Designing a nanobody against the N-acetyltransferase Gcn5

How can one binder suit a surface that is both oily and charged? This site on the bacterial N-acetyltransferase Gcn5 sets tryptophan, leucine and proline among lysine, arginine and aspartate. Burying the nonpolar groups is favorable, but a polar group stripped of water needs a new partner.

Target sequence: MNRTIRELEPDDIDQIIAYFLEAKHEFLQGMGVNPNKLPDADSWKSLLNQDLNRPLPDKQFYYLIWELDNRPVGHSNINKIVFGQEAYMHLHLWQPQNRQTGHGVYFVNQSINKYFQTFNLQNLFCEPYALNPAPNKTLAKVGFELVKTYETTPGWLTFHQTVNQWVLSKENMPG

Starting nanobody: QVQLQESGGGLVQAGGSLRLSCAASGNIRTIPAMGWYRQAPGKEREFVAAIYQKGVTEYADSVKGRFTISRDNAKNTVYLQMNSLKPEDTAVYYCASFNNGYWGQGTQVTVSS

Predicted complex (target, then binder):
Amino acid sequence: MNRTIRELEPDDIDQIIAYFLEAKHEFLQGMGVNPNKLPDADSWKSLLNQDLNRPLPDKQFYYLIWELDNRPVGHSNINKIVFGQEAYMHLHLWQPQNRQTGHGVYFVNQSINKYFQTFNLQNLFCEPYALNPAPNKTLAKVGFELVKTYETTPGWLTFHQTVNQWVLSKENMPG
Amino acid sequence: QVQLQESGGGLVQAGGSLRLSCAASGNIRTIPAMGWYRQAPGKEREFVAAIYQKGVTEYADSVKGRFTISRDNAKNTVYLQMNSLKPEDTAVYYCASFNNGYWGQGTQVTVSS
């Protein structure tokens, strides 16, 4: 089995958007997403394409595609990027059959190495919905530290919710 | 590139009203969501309000009932109607696009007692 990551290309954007727009509302709500905040496909595609053309120090988003045997199966991205300092990470396996197979830990490890190197990060944060067990278990296995649990609206796609804040410092990166 | 331009800030007495505008320009059709943040001197930037394509609105607790966000999709413009202004509303108000992908330069709002 060949597991690889690569940077987002324009042709990947439709599949990322479809992951959200074609998902059942129950699935979206289970991961902390408010379906009524989802943009339409054309508007979302326009914004992602514009950011792809930004130089690395100016990027607002940065996406990695996860592949099994050269087939895309998920993605990770970061936002709130402060070049040389920190960013916030997000994770998605697209098909249910690929979840809870150990692939998440592998892909997250490869993704964090890429993020730290590419943006010269000191800290990487992740704030999954506290009631979504899969990303929380994966972050613990990769070696993130749980710093706090608190209520917030963690992003533009989310409802008000309890999140677990996980942090990984450059010093504590797994080798 | 998308550019955001705020306008409508100024000096107003407590209890007064102001209407802020944020016009989006560039190679875009419709902005998925737009919102307002504010930053008072010596404080962190804080969320004020947001409006989404599907009509969802959100407000910070400190402004609910006093501020109203609206949008004009034809003009790619978002408005913040600020009523019953208080001195603690004094800040630079920033417009932001979906996922904080773009920011405006800010417009000063000063509420005097």

All structures and binding effects here are computed, not measured. Residues are numbered sequentially along each chain, without an antibody numbering scheme. Mutations are always in the binder, and each mutant is built from and compared with the reference, the best design so far.

1. Thr30 in CDR1 makes a backbone hydrogen bond with target Ser43, and Phe98 in CDR3 rests against target Pro39, Leu47, Trp156 and Leu157. Could threonine 30 to arginine with phenylalanine 98 to leucine boost affinity? Prediction: No, it likely reduces binding greatly. No reliable bound structure emerges. Leucine may underfill the ring's nonpolar site, but arginine could also be responsible.

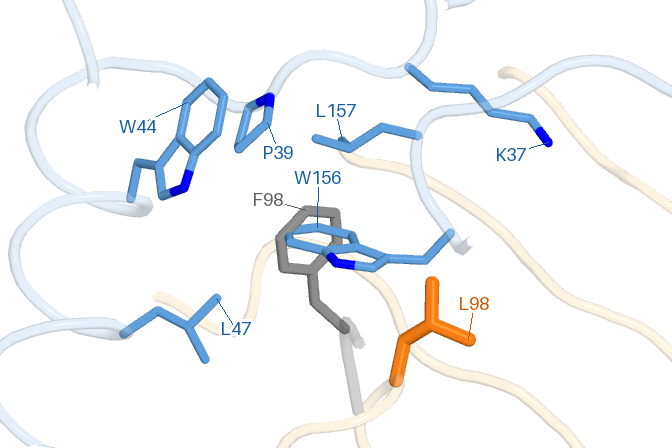
Phenylalanine 98 to leucine near target Pro39, Leu47, Trp156 and Leu157, with the old side chain gray, the new one orange and target residues blue. Here and below, any dashes link polar atoms that lie close in one sampled model; the text follows the consensus of the predictions, so the two can differ.

2. Gly101 in CDR3 hydrogen-bonds through its backbone to target Arg54. Is the glycine 101 to leucine mutant a stronger or weaker binder than the reference? Prediction: Stronger. Leucine reaches target Leu47 and Gln60, probably burying surface that glycine leaves uncovered. This mutant becomes the reference.

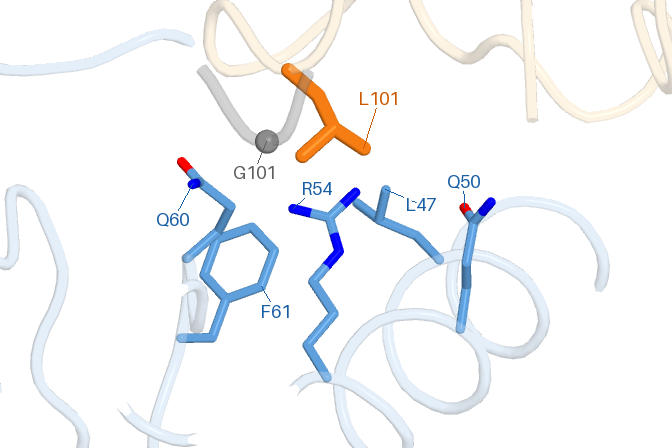
Glycine 101 to leucine near target Leu47, Arg54 and Gln60.

3. Phe98 occupies its nonpolar site, while Tyr102 in CDR3 hydrogen-bonds to target Gln50 and Arg54. Is binding lost with phenylalanine 98 to tyrosine and tyrosine 102 to phenylalanine? Prediction: Yes, it declines sharply. Tyr98 misses target Pro39, and Phe102 only grazes its former partners. Either the added hydroxyl or the removed one could be costly.

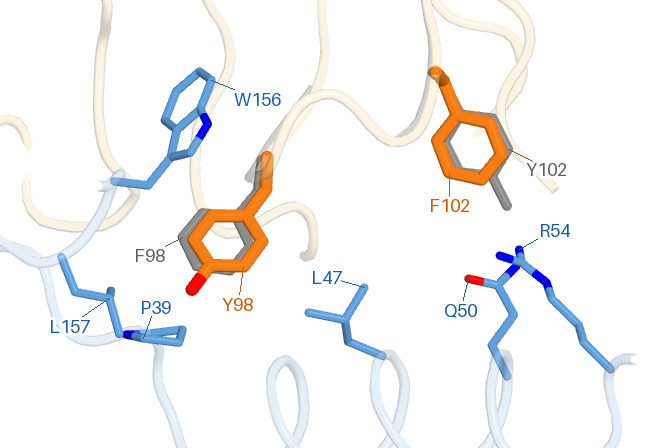
Phenylalanine 98 to tyrosine and tyrosine 102 to phenylalanine near target Pro39, Gln50, Arg54 and Trp156.

4. Next to Phe98 and its nonpolar partners, Asn99 leans on target Phe61. Does phenylalanine 98 to tyrosine with asparagine 99 to glycine help or hurt? Prediction: Neither. Tyr98 keeps all the ring's partners, while Gly99 only brushes the target. Binder Leu101 gains contact with target Asp51 and Arg54, but hydrogen bonds to target Pro35 and from binder Tyr102 to Arg54 disappear. Gains and losses may cancel, and the reference stays.

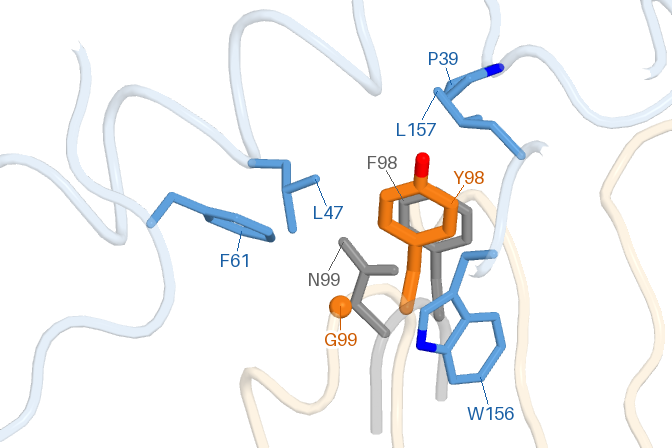
Phenylalanine 98 to tyrosine and asparagine 99 to glycine near target Leu47, Phe61 and Trp156.

5. Asn99 still touches target Phe61, and Tyr102 bonds to target Gln50 and Arg54. Good or bad for binding: asparagine 99 to glycine with tyrosine 102 to phenylalanine? Prediction: Good. Phe102 lies against Gln50, binder Pro32 reaches target Leu47, and binder Leu101 adds target Asp51 and a backbone bond to Arg54. Glycine may let the loop settle. Mutants 3 to 5 together suggest that Gly99 helps and Tyr98 hurts, though neither is tested alone. Both new mutations enter the reference.

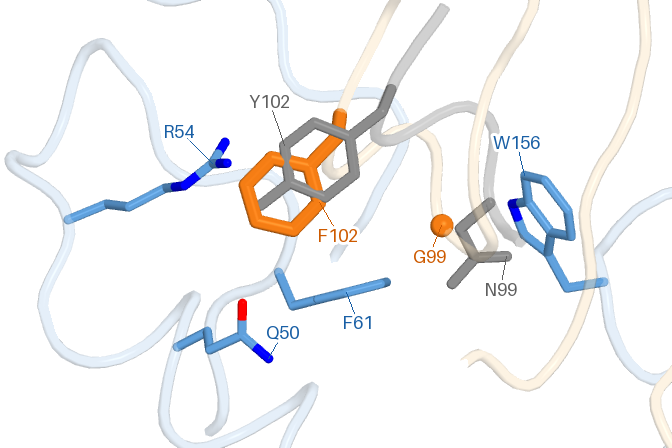
Asparagine 99 to glycine and tyrosine 102 to phenylalanine near target Gln50, Arg54 and Phe61.

6. In CDR2, Tyr52 contacts target Lys37 and Trp156 and hydrogen-bonds to the Trp156 backbone, while Lys54 touches target Asn36. In what direction, if any, would tyrosine 52 to glutamine with lysine 54 to tyrosine move binding? Prediction: Steeply downward. The complex cannot be modelled with confidence. Losing the ring at 52 is a plausible cause, but the mutations cannot be separated.

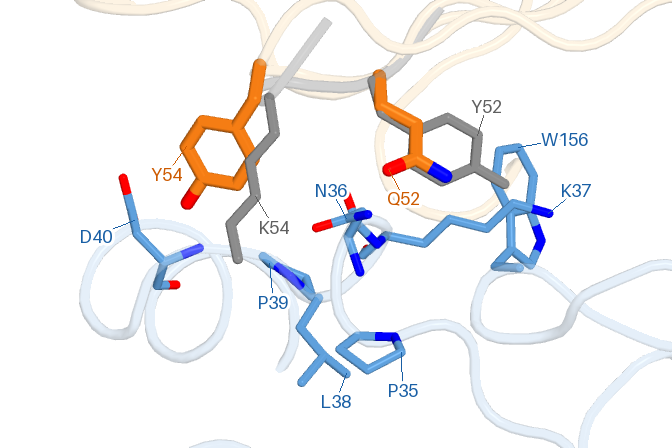
Tyrosine 52 to glutamine and lysine 54 to tyrosine, overlaid on the reference pose near target Asn36, Lys37 and Trp156.

7. Pro32 in CDR1 nestles against target Pro39, Ser43 and Leu47. Could proline 32 to isoleucine boost affinity? Prediction: No, it likely reduces binding. Isoleucine keeps only Pro39. Binder Thr30 trades its bond to Ser43 for other contacts, and binder Phe98 loses Pro39. Proline's rigid ring probably holds this loop in a useful shape.

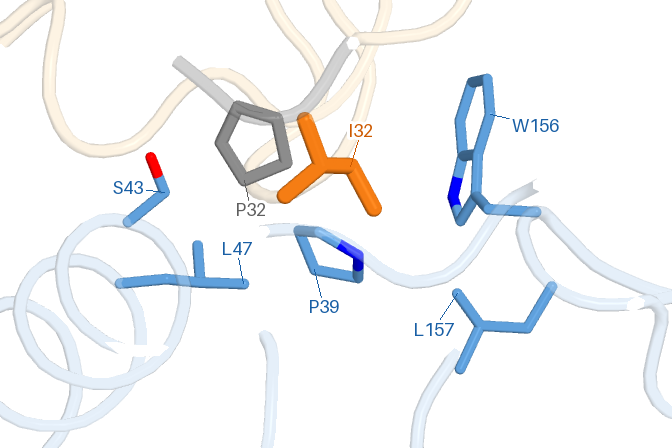
Proline 32 to isoleucine near target Pro39, Ser43 and Leu47.

8. Phe98 bridges target Pro39, Leu47, Trp156 and Leu157. Is the phenylalanine 98 to asparagine mutant stronger or weaker than the reference? Prediction: Much weaker. Asparagine retains only Trp156, and binder Ala33 loses its own contact with that residue. A small polar amide seems unable to fill this oily site.

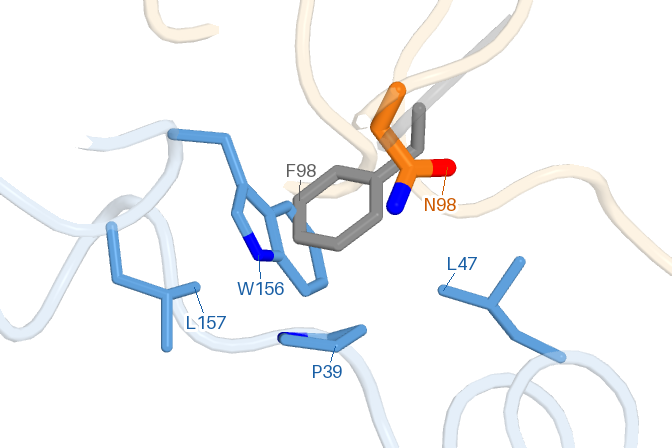
Phenylalanine 98 to asparagine near target Pro39, Leu47, Trp156 and Leu157.

9. Asn100 in CDR3 rests on target Trp156, and Phe102 on target Gln50. Is binding lost with asparagine 100 to aspartate and phenylalanine 102 to tryptophan? Prediction: No, it is roughly preserved. Asp100 hydrogen-bonds to Trp156 and Trp102 adds target Leu47, while binder Leu101 exchanges target Arg54 for Phe61. The new contacts bring no evident net gain, so the reference stays.

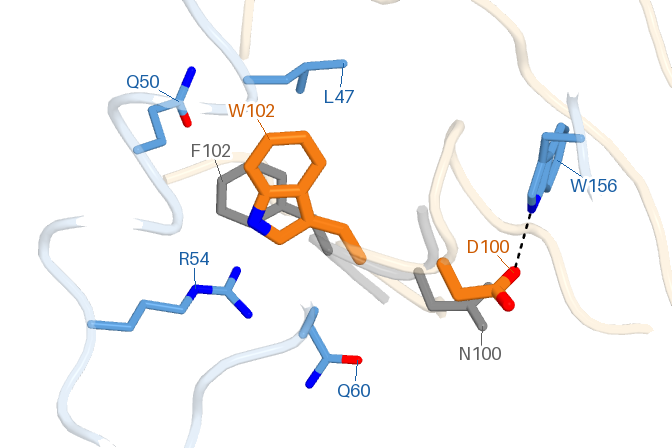
Asparagine 100 to aspartate and phenylalanine 102 to tryptophan near target Leu47, Gln50 and Trp156.

10. Ile31 in CDR1 only skims target Ser43, and Lys54 contacts target Asn36. Does isoleucine 31 to arginine with lysine 54 to aspartate help or hurt? Prediction: It hurts badly. No dependable binding geometry is found. Both mutations alter charge, but the sparse original contacts do not explain so large a loss.

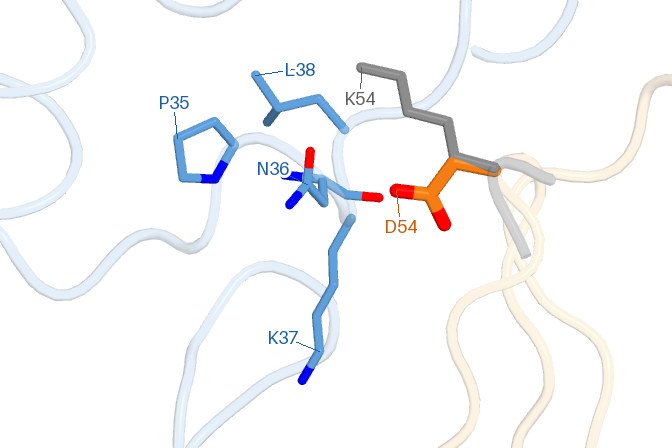
Lysine 54 to aspartate, overlaid on the reference pose near target Pro35, Asn36 and Lys37.

11. Tyr52 spans target Lys37 and Trp156, while Leu101 touches target Leu47, Asp51, Arg54 and Gln60. Good or bad for binding: tyrosine 52 to arginine with leucine 101 to phenylalanine? Prediction: Very bad. The binder has no convincing placement. Arginine might repel Lys37, or phenylalanine might crowd its neighbors.

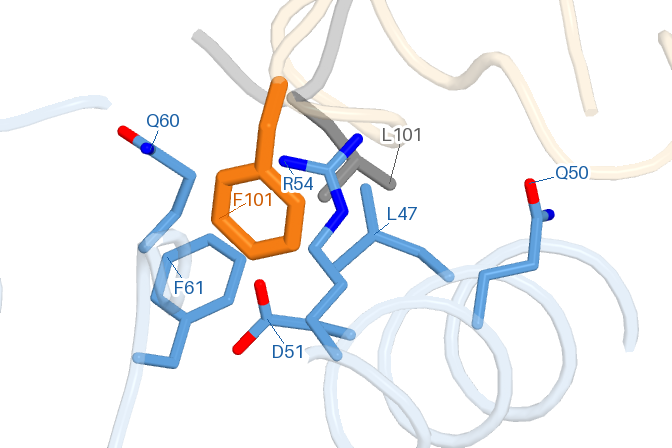
Leucine 101 to phenylalanine, overlaid on the reference pose near target Leu47, Asp51, Arg54 and Gln60.

12. Gly99 lightly brushes target Gln60, Phe61 and Trp156. Which way, if any, would glycine 99 to proline move binding? Prediction: Downward. Proline contacts target Leu47, Phe61 and Trp156, yet binder Ala33 and Tyr52 no longer lie against Trp156. Added bulk or a constrained backbone may displace more useful contacts.

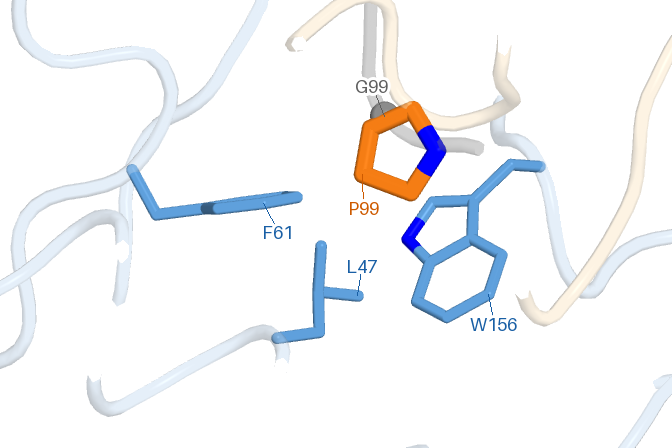
Glycine 99 to proline near target Leu47, Phe61 and Trp156.

13. Phe98 fills the nonpolar site, and Leu101 covers target Leu47, Asp51, Arg54 and Gln60. Could phenylalanine 98 to leucine with leucine 101 to glycine boost affinity? Prediction: No, it likely reduces binding. Leu98 makes no lasting contact, and Gly101 only grazes Gln60. Both probably give up buried surface, in unknown shares.

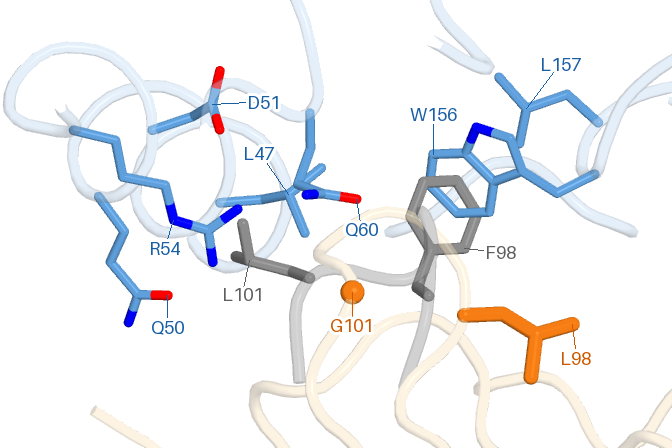
Phenylalanine 98 to leucine and leucine 101 to glycine near target Leu47, Gln60 and Trp156.

14. Tyr52 lies against target Lys37 and Trp156 and bonds to the latter's backbone. Is the tyrosine 52 to phenylalanine mutant stronger or weaker than the reference? Prediction: Neither, about on par. Phenylalanine keeps both partners without the hydrogen bond, suggesting that the hydroxyl is dispensable. The reference keeps tyrosine.

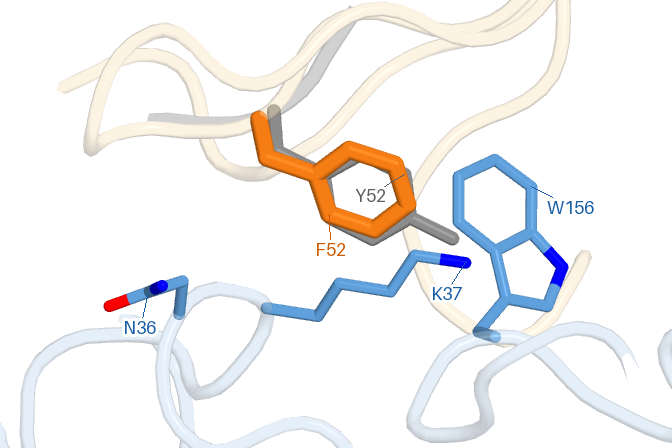
Tyrosine 52 to phenylalanine near target Lys37 and Trp156.

15. Tyr52 and Asn100 both touch target Trp156, and Tyr52 also meets target Lys37. Is binding lost with tyrosine 52 to threonine and asparagine 100 to leucine? Prediction: Yes, it declines severely. The modelled complex is unreliable. Threonine is probably too short to replace the ring, though leucine may contribute.

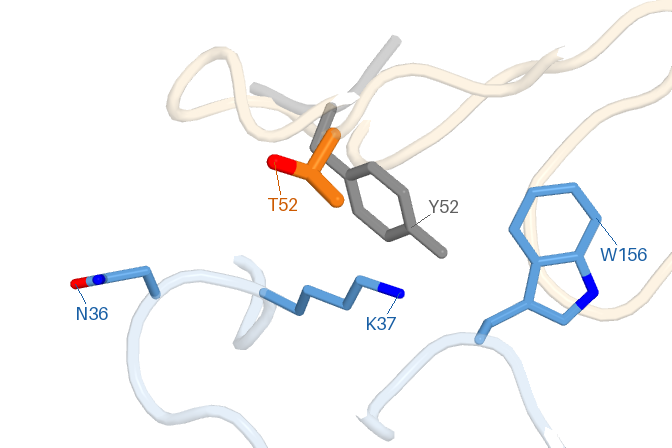
Tyrosine 52 to threonine near target Asn36, Lys37 and Trp156.

16. Met34 in CDR1 has no consistent target contact, whereas Leu101 touches target Leu47, Asp51, Arg54 and Gln60. Does methionine 34 to isoleucine with leucine 101 to glutamate help or hurt? Prediction: It helps. Ile34 just brushes target Trp156. Glu101 rests against Trp156, hydrogen-bonds to it and makes a backbone bond with Gln60. Binder Gly99 and Asn100 now bond to Arg54, and binder Phe98 adds target Phe61. This polar network may explain the gain, although Ile34 could share the credit. Both mutations enter the reference.

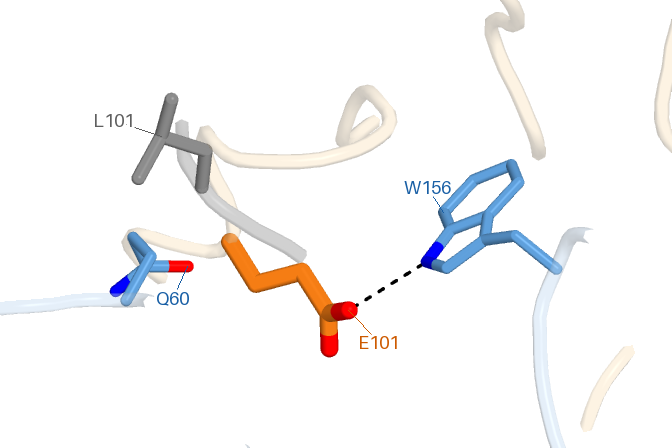
Leucine 101 to glutamate near target Gln60 and Trp156, with the old binder overlaid on the new pose.

17. Tyr52 contacts target Lys37 and Trp156, and the Gly99 backbone now bonds to target Arg54. Good or bad for binding: tyrosine 52 to valine with glycine 99 to threonine? Prediction: Very bad. No trustworthy bound arrangement appears. Either the missing ring or a branched side chain at 99 could be responsible.

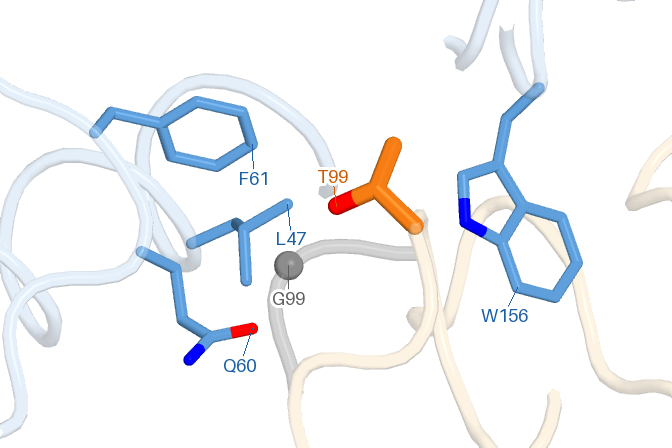
Glycine 99 to threonine, overlaid on the reference pose near target Leu47, Gln60, Phe61 and Trp156.

18. Gly99 holds target Arg54 through a backbone hydrogen bond. In what direction, if any, would glycine 99 to serine move binding? Prediction: Sharply downward. Serine touches target Leu47 instead, and binder Asn100 and Phe102 also lose Arg54. Even a small side chain seems to disturb a loop shape that glycine permits.

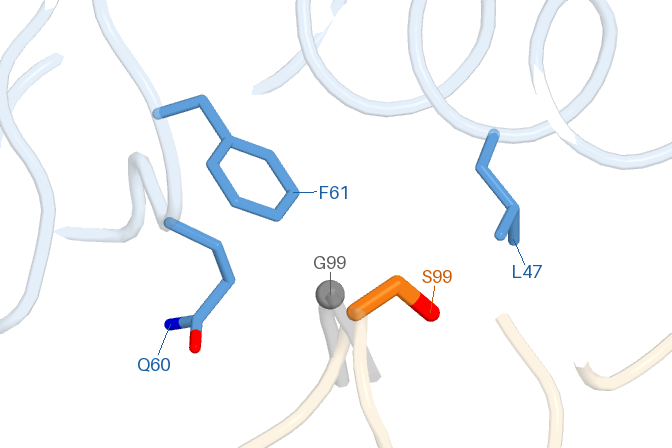
Glycine 99 to serine near target Leu47, Gln60 and Phe61.

The best design is mutant 16, predicted to bind far better than the starting nanobody, with a confidently modelled interface. It differs from the start at Ile34, Gly99, Glu101 and Phe102.

Final sequence: QVQLQESGGGLVQAGGSLRLSCAASGNIRTIPAIGWYRQAPGKEREFVAAIYQKGVTEYADSVKGRFTISRDNAKNTVYLQMNSLKPEDTAVYYCASFGNEFWGQGTQVTVSS

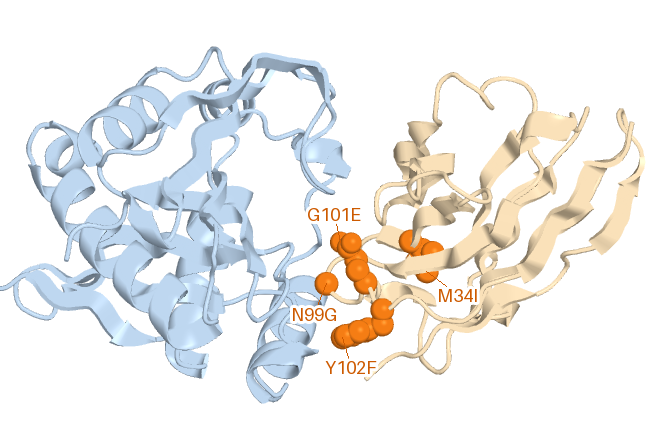
The final complex, with the target pale blue, the binder pale orange and side chains that differ from the start as orange spheres.

What does this target want? The predictions favor phenylalanine at binder position 98, set among target Pro39, Leu47, Phe61, Trp156 and Leu157. They favor tyrosine or phenylalanine at 52, against target Lys37 and Trp156, along with proline at 32 and glycine at 99. At 101, leucine improves on glycine, and glutamate bonded to target Trp156 does better still when accompanied by Ile34. Positions 100 and 102 allow some variation, with the best design using asparagine and phenylalanine against target Arg54. Binder Gln53, hydrogen-bonded to target Asp40 and Ser43, and binder Glu58, salt-bridged to target Lys37, also support the modelled interface but are never varied.

The predictions argue against smaller or more polar residues at 98 and against replacing Gly99. They also discourage removing the ring at 52, although every such mutant carries a second mutation. A new contact, as Pro99 and Ser99 show, can come with weaker predicted binding when neighboring residues lose theirs.